The target is a phosphopantetheine-protein transferase domain protein from Erysipelotrichaceae: MIGTDIFKINRISLKESLASSILTGDEWEEYRCLRNDEQKKVYLATHFCAKEAIFKATQDQQYLSYEILHKENGSPYVKNHPEIEISISHDGEYVVSFVYIQEK

The starting binder was this antibody Fv: VH: QVQLVQSGAEVKKPGASVKVSCKGSGYTFTDYWIHWVRQAPGQRLEWIGEIDPENGDAKYNQKFKGRVTLTVDISASTAYMELSSLRSEDTAVYYCARWVTPPETDIWGQGTLVTVSS VL: DVVMTQSPLSLPVTPGEPASISCRSSQSSLHRDGLNIVNWYLQKPGQSPQLLIYGISFRFSGVPDRFSGSGSGTDFTLKISRVEAEDVGVYYCMQIDFDTNTFGQGTKVEIK

Folding the sequences together gives this model.
């Protein structure tokens, strides 16, 4: 199963109800500690885009079921979902996410 | 005990302004955003906007943009909603609420009836 | 502008029987370009609204497991597996959008 999404970062509003509906508890705490609006927009946009890509691959519209974390080398992964392989790129105005799900 | 206590009912004429207060107690006021919601008699709930008490940053429902102003007074642990250029359709109960990410509990104020009549 | 349409608007129920409330977003998402996240609230008579379900299907702390939420795309459902007398009131869906939050009209649940 493959999912992808492309998202224009400046579509994101820094509305608290939006962020709390996309981000898990641990992601939310990370988000709140960012020092400026630009960093917050990028964070929220990348997590939204990644979770949209997961939805397109799974047909599961459950943003709060998926927690996007980073390994020591900076690469993203989905906590407790080793079947989900994810790649995220951000450049300028856009973020792109790719998801590949191995079938068992 | 965590509470949000709102100011009392108001009666206003068309064209006037109203300022509703919402005092938080029993928690660290600056840690949680305050949301504002209204409900006209027999009508659906409407989200008005939200404010971060820590820095005063606010977001507004576009329907109310230009007529609503959200502010906070940190020293008084109080949020305010001011609605200007009142019309009869602005007659509603206005709620403030502390919406939170679970496991914390949503807390709502008791509501403030604002009546706009000529 | 997004419109959230609830069905039914009035739902008389018999205690012990199931109930189901639907909510539809006017926002088309043929390509999943929109954000379609829905919360559910109950407003009991004379009370402020209370959160039941957030993020489509997550039950808020202290909410009985007879309440469940589901949905995707533009169609969302709240189910009560066995209605109890204390479940009476008006149920609202609310969609989270990028710029706003939009409530449905409400569904009045009452004992028949």
């Amino acid at each position: 199963m493959i999912g992808t999404d492309i998202f224009k970062i400046n579509r994101i509003s820094l509305k608290e109800s939006l962020a709390s509906s996309i981000l898990t508890g641990d992601e939310w705490e990370e988000y709140r500690c960012l020092r400026n609006d630009e960093q917050k927009k990028v964070y929220l946009a990348t997590h939204f885009c990644a979770k949209e890509a997961i939805f397109k691959a799974t047909q599961d519209q459950q943003y709060l079921s998926y927690e996007i974390l980073h390994k020591e080398n900076g690469s993203p992964y989905v906590k407790n979902h080793p079947e989900i392989e994810i790649s995220i790129s951000h450049d300028g105005e856009y973020v792109v996410s790719f998801v590949y799900i191995q079938e068992k | 005990q965590v509470q949000l206590v709102q100011s009392g009912a108001e009666v206003k004429k068309p064209g006037a302004s109203v300022k509703v207060s919402c005092k938080g107690s029993g928690y660290t006021f600056t840690d949680y955003w305050i949301h504002w919601v209204r409900q006209a008699p027999g009508q659906r709930l409407e989200w008005i906007g939200e404010i971060d008490p820590e820095n005063g940053d606010a977001k507004y429902n576009q329907k109310f943009k230009g007529r609503v102003t959200l502010t906070v007074d940190i020293s008084a642990s109080t949020a305010y909603m001011e609605l200007s250029s009142l019309r009869s359709e602005d007659t509603a109960v206005y709620y403030c609420a502390r919406w939170v990410t679970p496991p914390e509990t949503d807390i709502w104020g008791q509501g403030t009836l604002v009546t706009v009549s000529s | 502008d997004v419109v959230m349409t609830q069905s039914p608007l009035s739902l008389p129920v018999t205690p012990g029987e199931p109930a189901s409330i639907s909510c539809r977003s006017s926002q088309s998402s043929l390509h999943r370009d929109g954000l379609n996240i829905v919360n559910w609230y109950l407003q009991k008579p004379g009370q402020s609204p209370q959160l039941l379900i957030y993020g489509i299907s997550f039950r808020f702390s202290g909410v009985p497991d007879r309440f469940s939420g589901s949905g995707s795309g533009t169609d969302f459902t709240l189910k009560i597996s066995r209605v109890e007398a204390e479940d009476v009131g008006v149920y609202y869906c609310m969609q989270i959008d990028f710029d706003t939050n939009t409530f449905g009209q409400g569904t009045k649940v009452e004992i028949k």

The site centred on the target's loop and helices from Arg11 to Ser21, along with Phe48, Glu52 and the stretch from Gln61 to Ser65. VH gathered around Lys15, Glu16 and Ser17, while VL spread across the wider surface. Binder residues are marked VH or VL, unmarked residues are the target's, and numbering is sequential along each chain. All structures and binding effects here were computed, not measured.

Trial 1 combined VL Ile37→Pro with VL Asp99→Val and ranked lower than the start, which remained the baseline. Proline lay against Ser21 and Tyr63 just as isoleucine had, and VL position 99 only grazed the target either way. The contacts do not explain the drop.

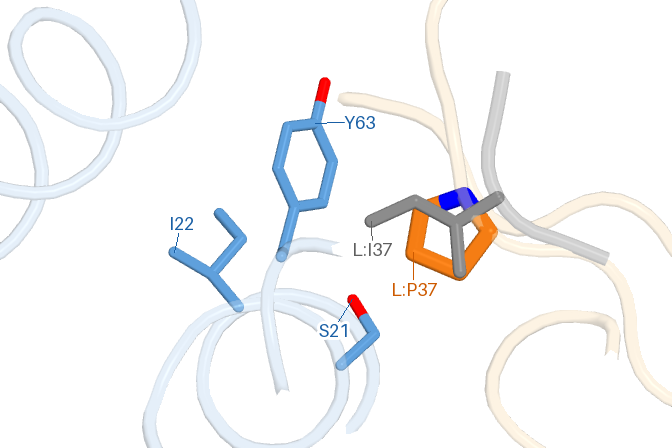
VL Ile37→Pro beside target Ser21, Ile22 and Tyr63, with the old side chain gray, the new one orange and target residues blue. Dashes in these pictures mark polar contacts in a single prediction; the description keeps to bonds found in a majority of the models.

Trial 2, VH Glu50→Asp with VL Asp99→Phe, was predicted to bind far more weakly. Aspartate kept the contacts with Lys15 and the Glu16 backbone but lost the hydrogen bond to Ser17, probably because it is one carbon shorter. The phenylalanine settled against Arg11 and Ser13, and its share in the result is unknown.

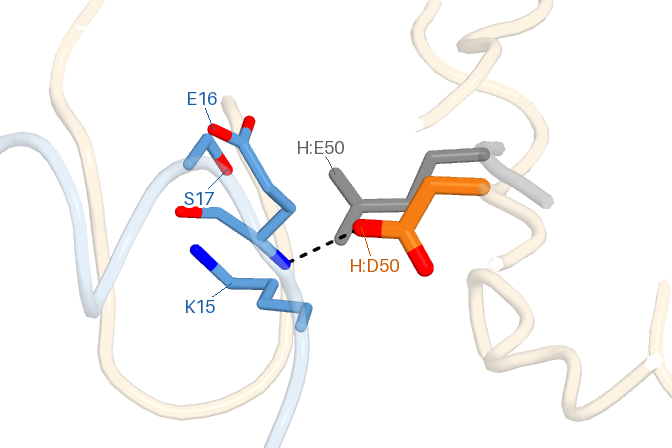
VH Glu50→Asp with target Lys15, Glu16 and Ser17.

In trial 3, VH Thr101→Val and VL Gly34→Tyr made the modelled interaction stronger. Threonine had only brushed Ser20 and Trp28, whereas valine packed against Glu16 and Trp28. Trading a hydroxyl for a methyl plausibly suited that aromatic neighbour. The tyrosine lightly touched Arg11, where glycine had made no lasting contact. Both changes entered the baseline.

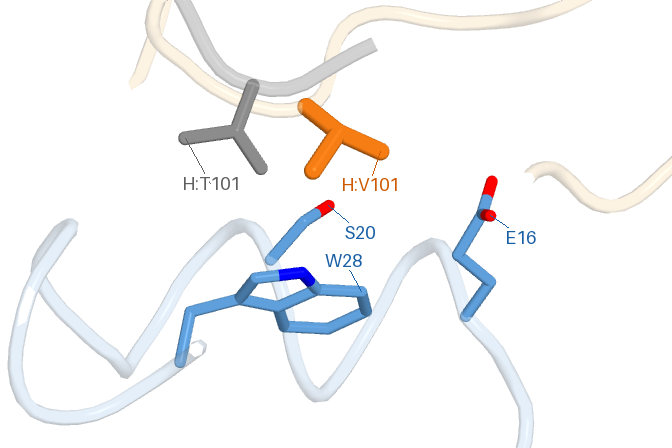
VH Thr101→Val with target Glu16, Ser20 and Trp28.

Trial 4 brought VH Tyr32→Arg, VH Glu54→Lys, VL Asp33→Lys and VL Asp99→Val, and it ranked higher. VH Arg32 formed a salt bridge with Glu16, which tyrosine had merely skimmed. VL Lys33 kept a backbone hydrogen bond to Arg11 and added a salt bridge with Asp5 and packing against Phe48, though it sat near the like-charged Lys56. The other two positions made little or no contact. Pairing with the target's acids may explain the gain, but no change was isolated. All four were carried forward.

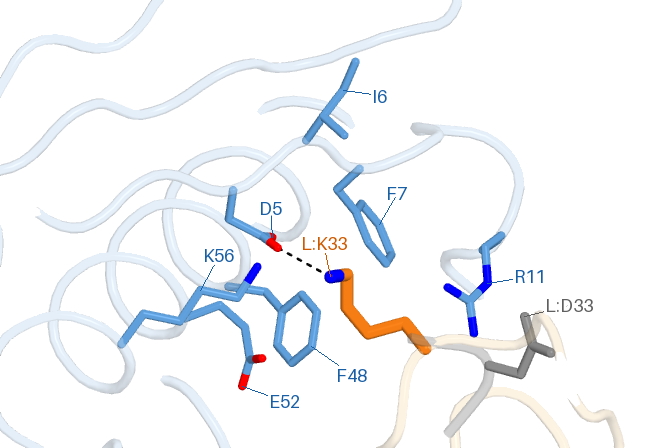
VL Asp33→Lys among target residues including Asp5, Arg11, Phe48 and Lys56.

With VL Ile37→Pro and VL Ile56→Asn, trial 5 was predicted to bind more tightly. Proline again preserved the contacts with Ser21 and Tyr63, and VL position 56 stayed at the fringe. The larger shift came nearby: VL Tyr34 now rested on Glu52, Phe55 and Lys56, while VL Lys33 moved away from Lys56 and gave up its bond to Arg11. Proline had also been in trial 1, so any benefit from reshaping this loop seems to depend on context. Both changes joined the baseline.

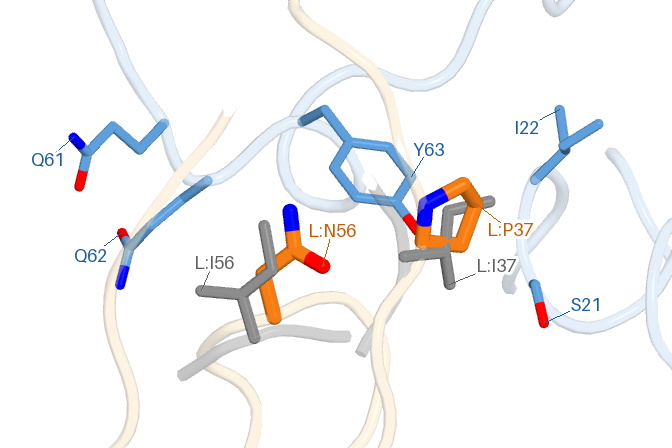
VL Ile37→Pro and VL Ile56→Asn with target Ser21, Ile22, Gln61, Gln62 and Tyr63.

Trial 6 made VH Trp33→Glu, VH Val101→Gly, VL Asn56→Gly and VL Ser57→Tyr, and it ranked far lower. The glutamate still met Lys15 and Glu16, as tryptophan had, but put a negative charge beside the acidic Glu16. VH Gly101 gave up the packing against Trp28, and VH Glu50 lost its hydrogen bonds to Glu16 and Ser17. These costs probably outweighed the new tyrosine's contacts with Gln62 and Ser65.

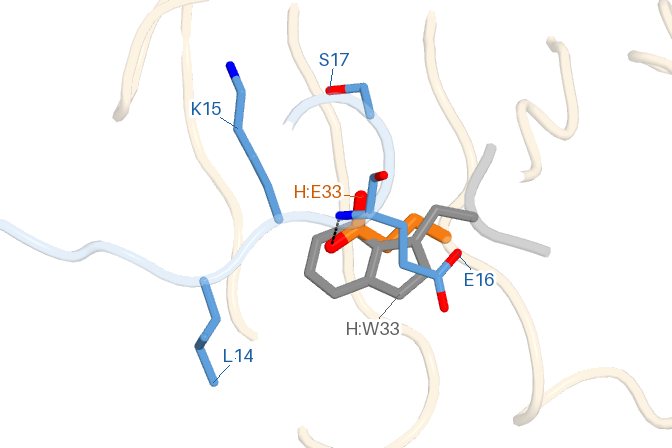
VH Trp33→Glu with target Leu14, Lys15, Glu16 and Ser17.

In trial 7, VH Arg32→His, VH Asp57→Glu, VL Leu35→Lys and VL Ile96→Leu left the modelled interaction much weaker. VL Leu35 had nestled among Phe48, Lys51 and Tyr63, but lysine turned to Gln61 instead. VL Ile96 had covered Ser17, Leu18 and Ser21, of which leucine kept only Ser17. Contacts at the two VH positions hardly changed, so lost VL packing is the likelier cause.

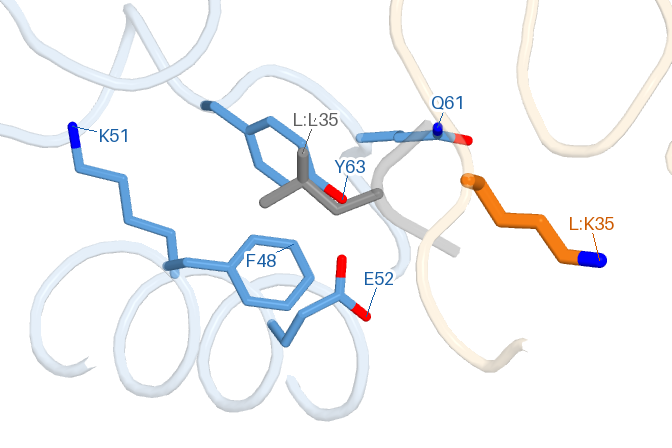
VL Leu35→Lys with target Phe48, Lys51, Glu52, Gln61 and Tyr63.

Trial 8 joined VH Lys59→Met, VL Tyr34→Trp, VL Leu35→Tyr and VL Ser57→Thr, a set expected to hurt binding. VL Tyr35 kept Tyr63 but left Phe48 and Lys51 for Ser21, while VL Trp34 held Phe55 and Lys56 but lost Glu52. The larger rings may have fitted this surface poorly. Methionine exchanged Leu14 for Ser13, and threonine stayed marginal.

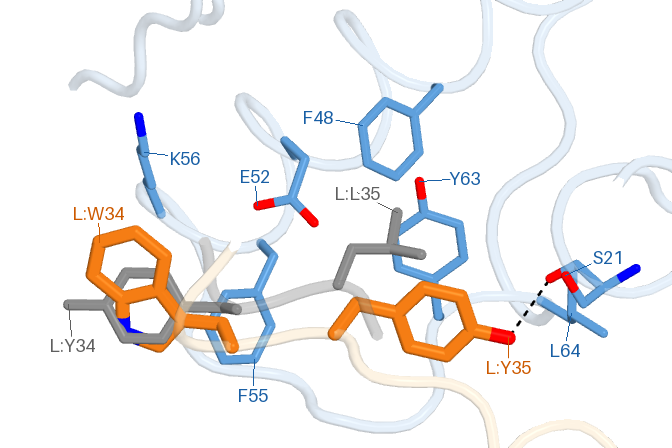
VL Leu35→Tyr and VL Tyr34→Trp among target residues including Ser21, Phe48, Glu52, Phe55 and Tyr63.

Trial 9, VL Leu35→Glu with VL Asn101→Gly, ranked far lower. The binder could not be placed reliably, so only the old contacts offer clues. Glutamate would bring a charge into a largely nonpolar patch near the acidic Glu52, and glycine would remove a side chain at the position that hydrogen-bonded to Lys15 and Ser17.

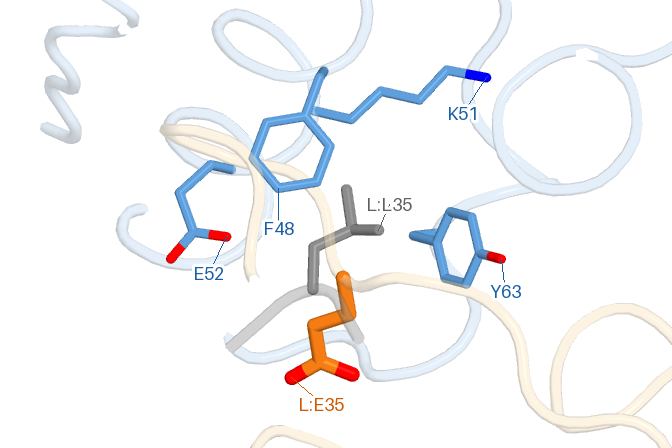
VL Leu35→Glu laid onto the baseline pose, with target Phe48, Lys51, Glu52 and Tyr63.

Trial 10 paired VH Asp31→Glu with VH Glu50→Arg and was predicted to bind much more weakly. Its position on the target was uncertain too. VH Asp31 had scarcely reached Glu16, but VH Glu50 had lain against Lys15 and hydrogen-bonded to Glu16 and Ser17. Arginine would presumably break those bonds and repel Lys15.

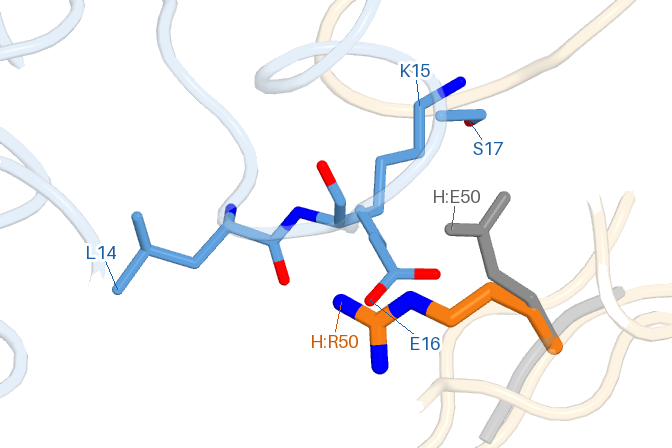
VH Glu50→Arg laid onto the baseline pose, with target Leu14 through Ser17.

For trial 11, the changes were VL Lys33→Arg, VL Leu35→Asn, VL Asn56→Phe and VL Ile96→Thr, and the modelled interaction got far weaker. Arginine, despite keeping the charge, lost the Asp5 salt bridge and found no stable partner. VL Asn35 traded the packing around Phe48 for mostly polar contacts, and VL Tyr34 slipped off Phe55 and Lys56. Threonine kept isoleucine's partners and phenylalanine gained Gln61, which points to CDR-L1 as the probable source of the loss.

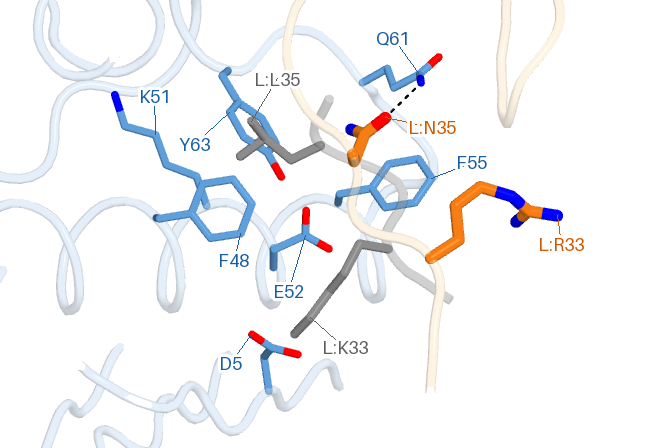
VL Leu35→Asn and VL Lys33→Arg among target residues including Asp5, Phe48, Glu52, Gln61 and Tyr63.

VH Glu50→Lys and VL Leu35→Ile made up trial 12, which ranked far lower. No dependable arrangement of the complex emerged. Lysine would set a positive charge beside Lys15 and could not accept hydrogen bonds as glutamate does. Isoleucine, which branches closer to the backbone than leucine, may have added to the cost.

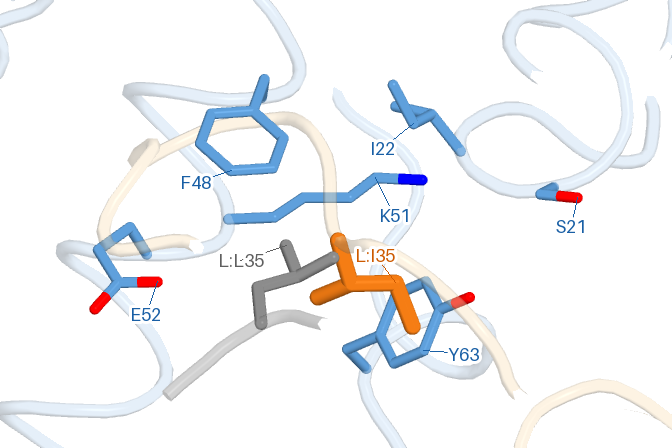
VL Leu35→Ile laid onto the baseline pose, near target Ser21, Phe48, Lys51 and Tyr63.

Trial 13, VH Asp57→Ile with VL Ile96→Trp, was expected to hurt binding greatly. The VH change removed a like-charge approach to Asp37. Tryptophan, however, lost Leu18 while gaining a hydrogen bond to Ser21, and VL Leu35 came away from Phe48 and Lys51. The bulky ring may have disturbed the packing around it.

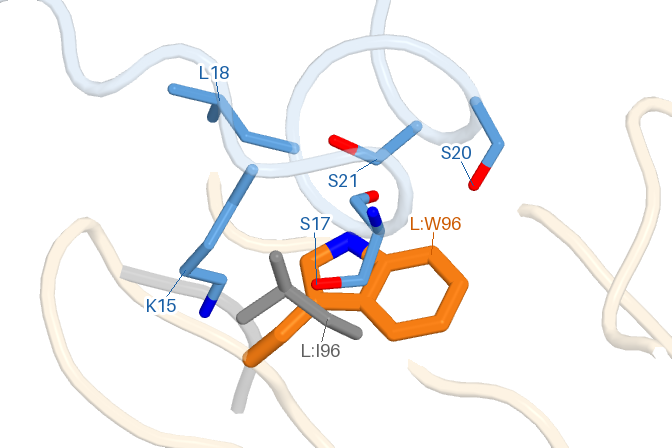
VL Ile96→Trp with target Lys15, Ser17, Leu18, Ser20 and Ser21.

Trial 14 made VL Asn56→Val and VL Val99→Asp and ranked about the same, so the baseline stood. Both positions only skimmed the target before and after, the first near Tyr63 and the second near Lys15. That probably explains their tolerance of these swaps.

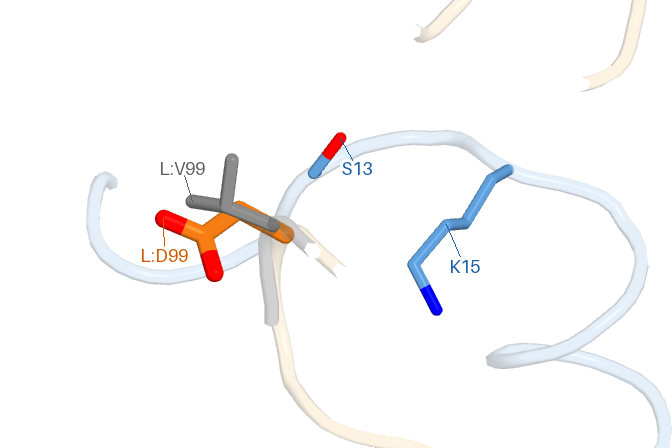
VL Val99→Asp with target Ser13 and Lys15.

With VL Leu35→Ile and VL Tyr54→Lys, trial 15 was predicted to bind more weakly. Lysine kept tyrosine's contact with Leu64 and added Ser20 and Ser21. Isoleucine, though, replaced leucine's packing with just a backbone hydrogen bond to Tyr63, and VL Tyr34 moved from Phe55 and Lys56 to Phe7 and Arg11. This suggests that shape mattered at VL position 35 as well as hydrophobicity.

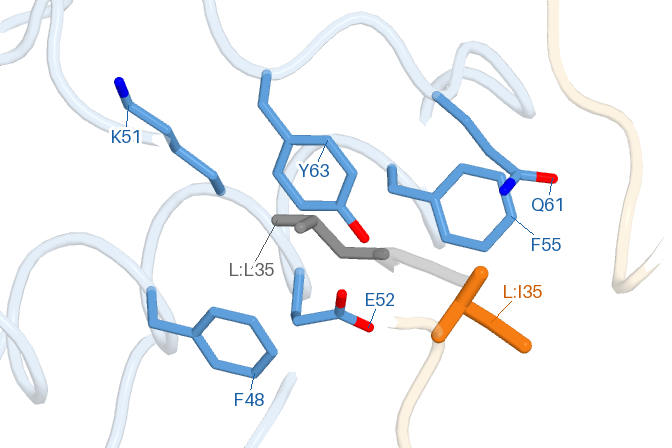
VL Leu35→Ile among target residues including Phe48, Lys51, Phe55 and Tyr63.

Trial 16 combined VL Leu35→Tyr with VL Asp97→Trp and ranked lower. Tyrosine retained Phe48 and Tyr63 but exchanged Lys51 for Ser21. Tryptophan gave up a backbone hydrogen bond to Lys15 and lay against Phe7, Ile12, Leu18 and Phe48. Meanwhile VH Glu50 lost its contact with Lys15 and its bonds to the target backbone, a loss the added hydrophobic contact apparently did not repay.

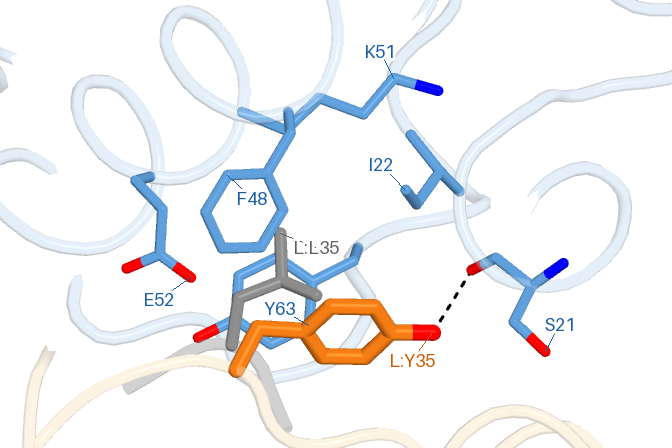
VL Leu35→Tyr among target residues including Ser21, Phe48, Lys51 and Tyr63.

The best design was the one from trial 5, which ranked far higher than the start and had a confidently predicted interface. It carried VH Tyr32→Arg, VH Glu54→Lys and VH Thr101→Val, together with VL Asp33→Lys, VL Gly34→Tyr, VL Ile37→Pro, VL Ile56→Asn and VL Asp99→Val.

Its sequence was: VH: QVQLVQSGAEVKKPGASVKVSCKGSGYTFTDRWIHWVRQAPGQRLEWIGEIDPKNGDAKYNQKFKGRVTLTVDISASTAYMELSSLRSEDTAVYYCARWVVPPETDIWGQGTLVTVSS VL: DVVMTQSPLSLPVTPGEPASISCRSSQSSLHRKYLNPVNWYLQKPGQSPQLLIYGNSFRFSGVPDRFSGSGSGTDFTLKISRVEAEDVGVYYCMQIDFVTNTFGQGTKVEIK

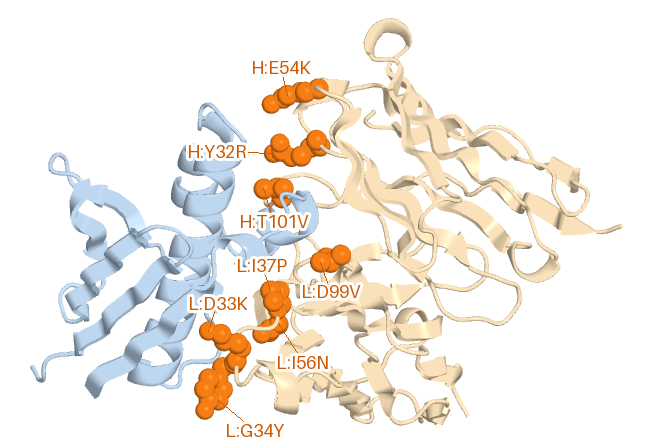
The whole final complex, with the target pale blue, the binder pale orange and side chains that differ from the start as orange spheres.

So what does this target want? Changes always came in groups, so the lessons for single positions are inferences. At Lys15 to Ser17, the predictions favor a hydrogen-bond network built on VH Glu50, with its negative charge and full reach, supported by VH Trp33 and VL Asn101. Around it they favor medium-sized nonpolar side chains of particular shape: VL Leu35 against Phe48, Lys51 and Tyr63, VL Ile96 against Leu18 and Ser21, and VH Val101 against Trp28. VL Lys33 pairs with Asp5, and the ring of VL Tyr34 covers Phe55 and Lys56. VL Phe98, never varied, occupies the patch around Phe7 and Ile12, while VL positions 56 and 99 appear to allow modest swaps.

The predictions disfavor shortening VH Glu50 or reversing its charge, placing an acid at VH position 33, and replacing VL Leu35 or VL Ile96, even with an isomer. Above all, they favor keeping these central contacts over trading them for new ones.